# Designing a minibinder against corrinoid adenosyltransferase

A phenylalanine lies on a helix of corrinoid adenosyltransferase, with arginines to one side and small alanines to the other. A 63-residue helical minibinder is modelled over this site. Every structure and binding effect described here is predicted by computer, not measured.

Target: MSSSSYRKKVYTKFGDKGETSLLYGGRVSKNSPNTEAYGITDEAVSAMGLARSLSDNAKVKDILRNLQRELFTIAAELATDPEKYDLFKEHFSPVTQEMVDNLENTIDTLEEEFEMPKVFVLPGGSPASSAIDMSRTIIRTAERRVVAVAEADLLTNELILTYLNRLGDLLFVLARYQDKEIPIERATGDIT

Starting binder: SNKEKIKEVVKKAKILVLILADEDTEEEEIERVIEQIEEVGENNDDYEDVWELAMRLVLNFIQ

Each variant is built on the incumbent, the best design so far, and compared with it. Substitutions are always in the binder, and the residues they contact belong to the target.

## E48L and W51F

On the binder's third helix, E48 forms a salt bridge with R69, and W51 rests against R69 and F72. What happens with E48L and W51F?

Predicted affinity is much higher, and this variant becomes the incumbent. L48 and F51 both lie against R69, whose long hydrocarbon stem may suit nonpolar neighbours. The binder also shifts, pairing its D49 with the target's R65, so neither substitution can take sole credit.

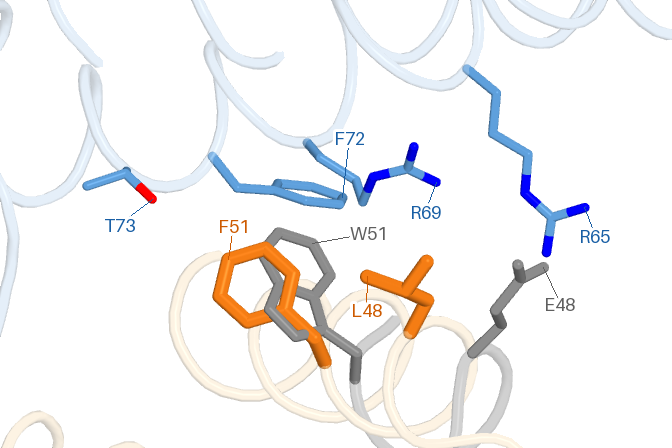
E48L and W51F near the target's R65, R69 and F72, with old side chains gray, new ones orange and target residues blue. Only one of the repeated predictions is pictured each time, with dashes for its possible hydrogen bonds; the text follows the consensus of the predictions, so the two can differ.

## I34K and D49E

I34, on the second helix, has no lasting target contact, while D49 pairs with R65. How do I34K and D49E fare?

The variant is more likely to bind, by the model, and is carried forward. Neither new residue holds a contact, so local chemistry does not explain the gain. The binder repositions: its K12 now lies against H91, its I19 engages K84, and its L20 leaves R27.

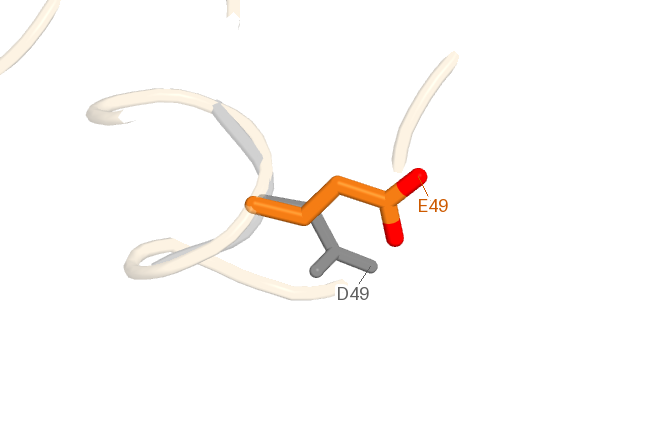
D49E, with the old binder laid onto the new pose and no target residue close enough to draw.

## L48E and R56M

L48 leans on R69, while R56 forms a salt bridge with D42 and touches F72. What do L48E and R56M do?

They are predicted to impair binding severely. E48 restores the salt bridge to R69, and M56 still touches F72 but cannot pair with D42. The lost charge pair plausibly matters more than the regained one.

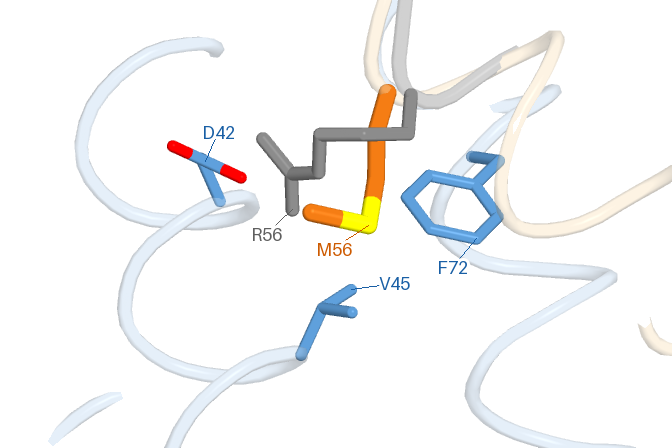
R56M beside the target's D42, V45 and F72.

## L20M and V33P

L20, on the first helix, sits against A79 and T80; V33 has no regular partner. What follows from L20M and V33P?

This variant is expected to be a far weaker binder, and the model cannot place it reliably. Proline may disrupt the second helix, or flexible methionine may fit less snugly than leucine.

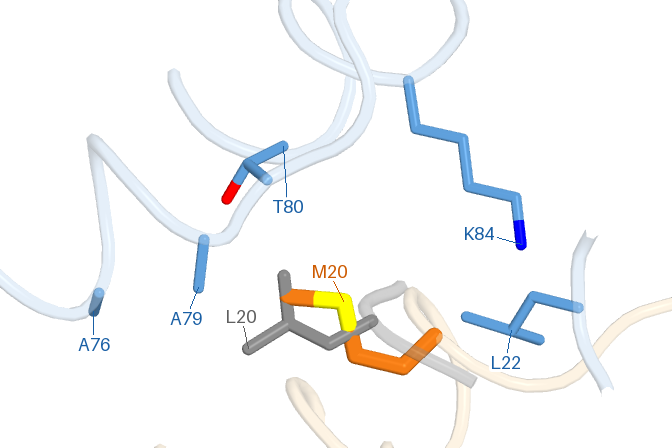
L20M near the target's A76, A79 and T80.

## L20F and E52D

L20 covers A79 and T80, and E52 lies along R65 and R69, forming salt bridges with both. How do L20F and E52D compare?

Predicted affinity is much lower, and the binder's position is uncertain. Aspartate keeps the charge but may fall short of the arginines, while phenylalanine may crowd the leucine's space.

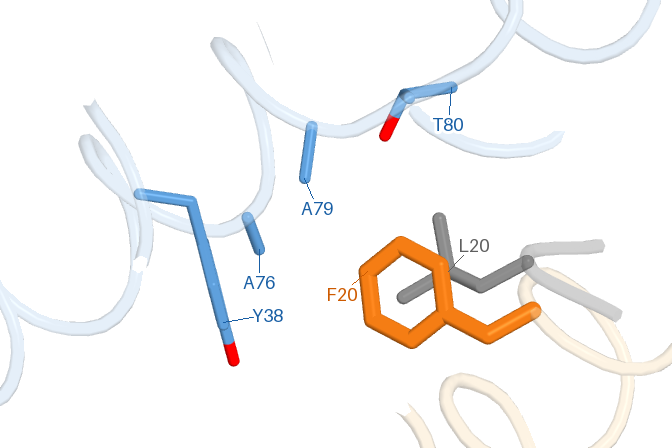
L20F near the target's Y38, A79 and T80.

## E52K and N60F

E52 pairs with R65 and R69, whereas N60 makes no persistent contact. What is the effect of E52K and N60F?

By the model, the variant is far less likely to bind, and no dependable arrangement emerges. Lysine would bring a positive charge to the arginines, a likely source of repulsion, though N60F may contribute.

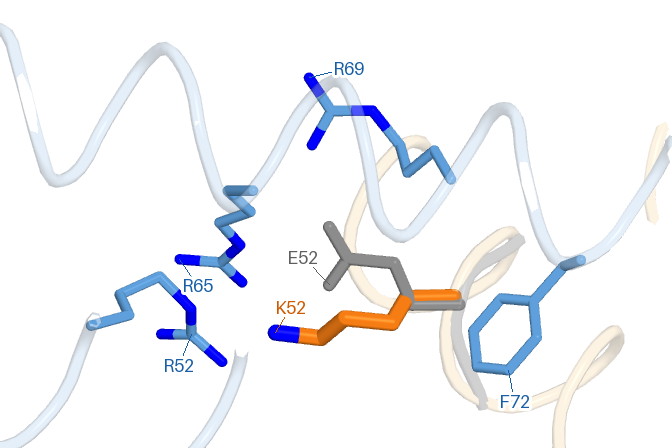
E52K laid onto the earlier pose, near the target's R65, R69 and F72.

## K12L and I15H

On the first helix, K12 hydrogen-bonds to the backbone of H91 and lies against H91 and F92. I15 also touches H91. What comes of K12L and I15H?

The pair is predicted to impair binding greatly, leaving the complex poorly defined. Leucine cannot donate lysine's side-chain hydrogen bond, and histidine makes a nonpolar contact more polar; either could be responsible.

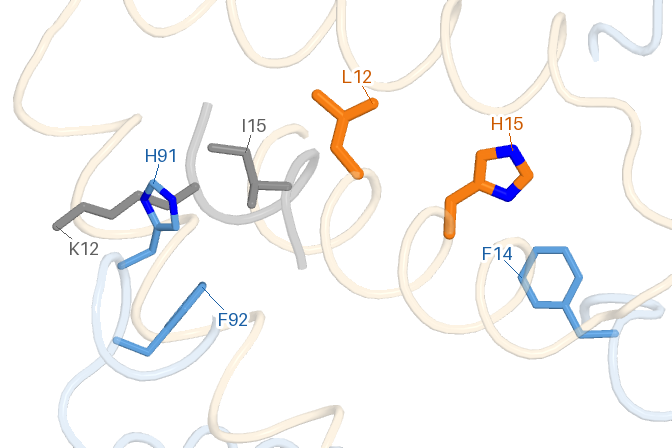
K12L and I15H laid onto the earlier pose, beside the target's H91 and F92.

## E26P and Q63H

E26, in a loop, has no stable partner, and the terminal Q63 hydrogen-bonds to D42. What do E26P and Q63H bring?

A much weaker binder is expected. The pose moves, P26 stays out of contact, and H63 only grazes Y38. Losing the bond to D42 is a plausible cause.

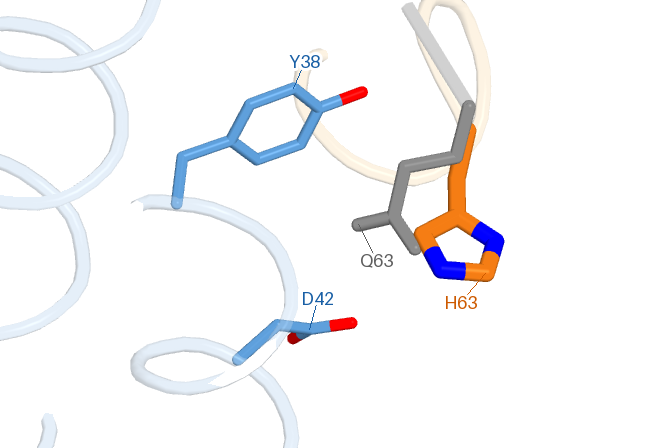
Q63H beside the target's Y38 and D42.

## K12L and I62Y

K12 holds H91 and F92, while I62 rests on Y38 and hydrogen-bonds to it through the backbone. How does K12L fare with I62Y?

Predicted affinity falls steeply, and the model finds no trustworthy placement. Lysine's hydrogen bond is again unavailable, and tyrosine may be too bulky beside Y38.

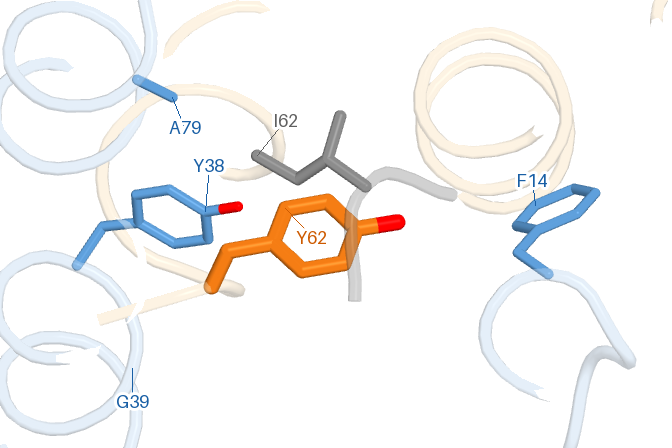
I62Y laid onto the earlier pose, near the target's F14, Y38 and A79.

## L16F and N60G

L16 nestles among A76, F88 and F92, and N60 has no regular contact. What results from L16F and N60G?

The model makes this variant far less likely to bind. F16 keeps the same partners, but the binder shifts: its K12 stops packing against H91, I19 against K84, and L20 against T80. The larger ring may pry the first helix away, or glycine may loosen the third.

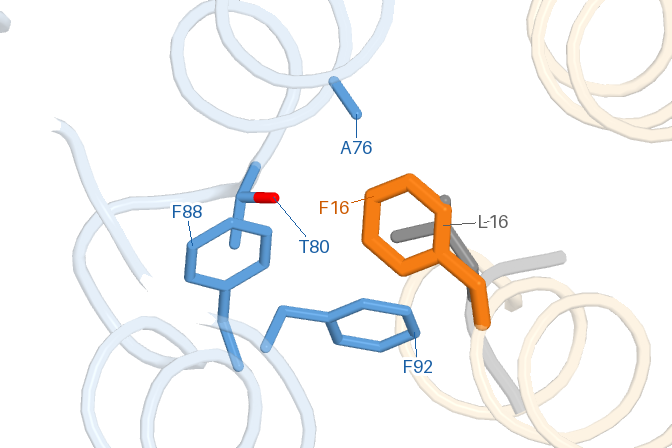
L16F among the target's A76, F88 and F92.

## K12L and N60I

K12 engages H91 and F92; N60 has no fixed partner. What happens when K12L joins N60I?

Predicted affinity is far lower, with no clear binding geometry. Because N60 contributes no steady contact, suspicion falls on the lost lysine, although isoleucine could affect the fold.

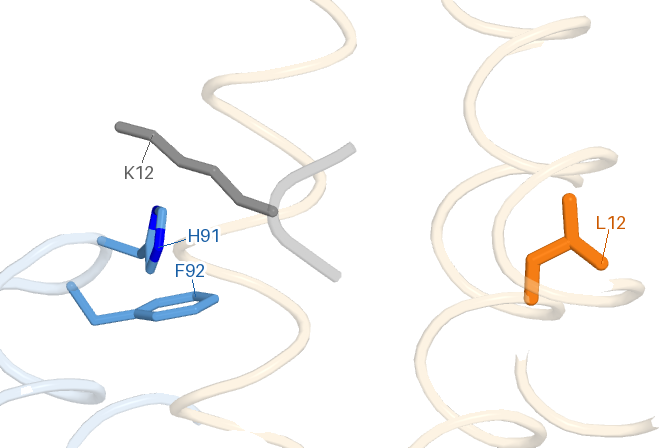
K12L laid onto the earlier pose, beside the target's H91 and F92.

## K12V and Q63L

K12 hydrogen-bonds to the backbone of H91, and Q63 to D42. What do K12V and Q63L do?

They are predicted to impair binding sharply. In a shifted pose, V12 touches only F92, and L63 lies against Y38 and D42. Nonpolar contact apparently fails to replace the hydrogen bonds.

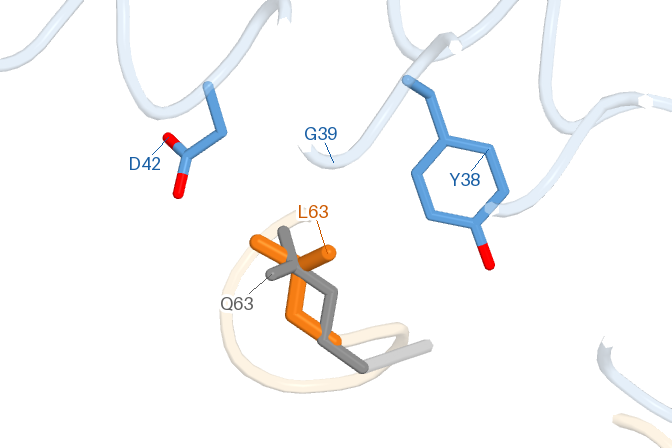
Q63L beside the target's Y38, G39 and D42.

## E28F and Q63H

E28, on the second helix, lacks a lasting contact, while Q63 bonds to D42. How do E28F and Q63H perform?

The variant is expected to be a much weaker binder. F28 finds no partner and H63 settles on Y38. As the binder moves, its R56 also loses the salt bridge to D42, which suggests that neglecting this aspartate is costly.

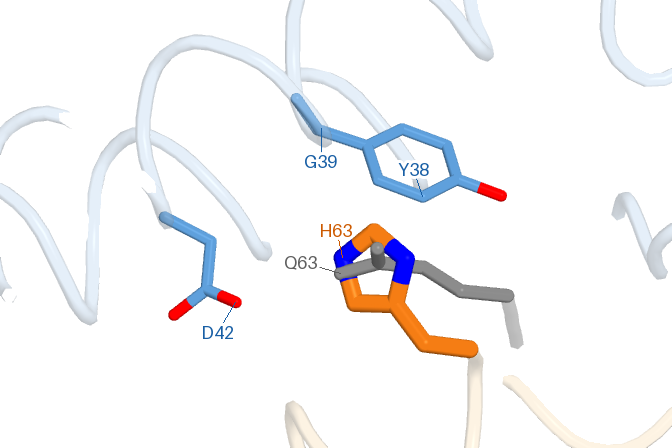
Q63H near the target's Y38, G39 and D42.

## K12M and L16M

K12 contacts H91 and F92, and L16 fits against A76, F88 and F92. What follows from K12M and L16M?

Binding is far less likely, by the model, which settles on no reliable complex. Methionine approaches lysine's length but lacks its amino group, and it may fill the leucine's niche less firmly.

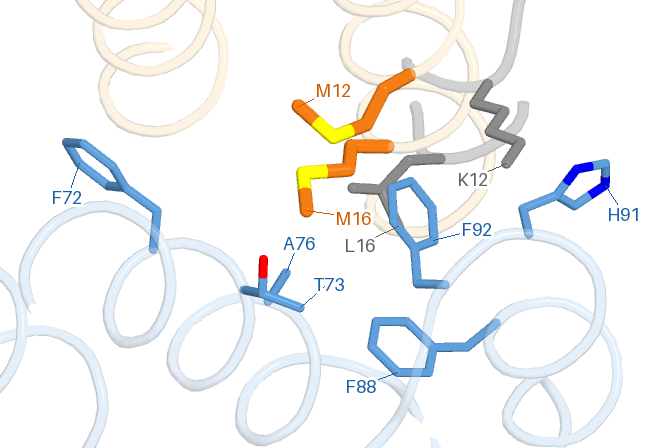
K12M and L16M near the target's A76, F88, H91 and F92.

## F61M and Q63L

F61 has no persistent target contact, and Q63 hydrogen-bonds to D42. What is the effect of F61M and Q63L?

Predicted affinity drops a long way, and the binder's placement is doubtful. Leucine cannot supply glutamine's side-chain hydrogen bond, and removing the phenylalanine might disturb the binder's own packing.

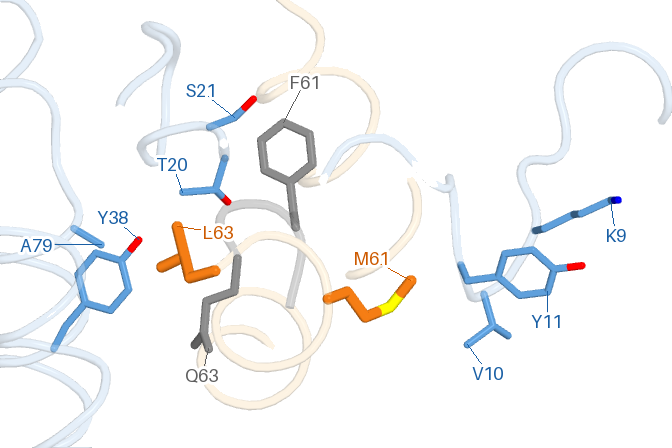
F61M and Q63L near the target's Y11, Y38 and A79.

## L48E and N60D

L48 lies against R69, and N60 has no steady partner. How do L48E and N60D compare with the incumbent?

They are predicted to impair binding. With the pose shifted, E48 trades packing on R69 for a salt bridge, and D60 remains unengaged. This fits a preference for leucine at 48, though no variant changes that position alone.

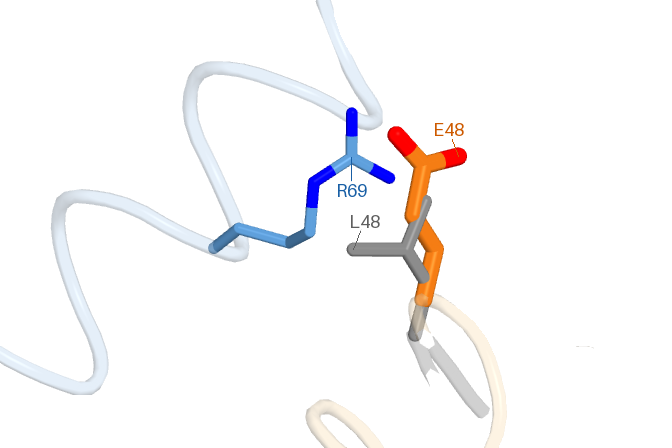
L48E beside the target's R69.

## L18F and E29Q

L18, on the first helix, just brushes K84, while E29 has no regular contact. What comes of L18F and E29Q?

A weaker binder is expected. F18 reaches L87 and Q29 finds no partner. As the pose shifts, the binder's I19 adds contacts with T80 and F88, and its E49 pairs with R65. These added contacts do not explain the decline.

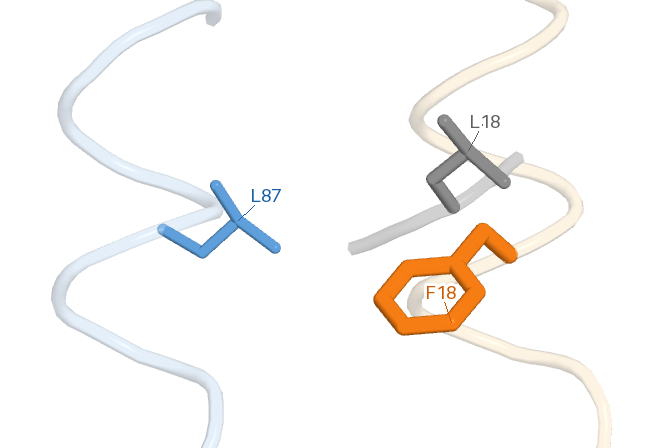
L18F beside the target's L87.

## What this target wants

The best design carries E48L, W51F, I34K and D49E. Its modelled interface is confident, and its predicted affinity is much higher than the starting binder's.

Final binder: SNKEKIKEVVKKAKILVLILADEDTEEEEIERVKEQIEEVGENNDDYLEVFELAMRLVLNFIQ

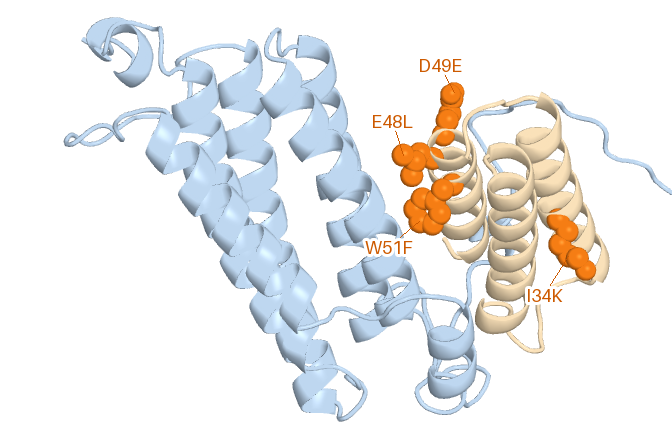
The final complex, with the target pale blue, the binder pale orange and side chains that differ from the start as orange spheres.

Substitutions came in pairs, so individual preferences are inferences. On the binder's first helix, the predictions favor aliphatic side chains: I15 on H91, L16 among A76, F88 and F92, I19 on K84 and L87, and L20 on A79 and T80. They also favor lysine at 12, which can hydrogen-bond to the backbone of H91.

On the third helix, they favor nonpolar L48 and F51 against R69, with M55 and L59 covering the target's F72 and I62 against Y38. Polar partners complete the interface: a full-length glutamate at 52 for R65 and R69, and arginine at 56 and glutamine at 63 for D42.

The predictions argue against removing those polar partners, placing larger rings at 16, 20 or 62, or swapping the first helix's contacting leucines for methionine. An extra salt bridge or packing contact is not in itself a sign of higher predicted affinity.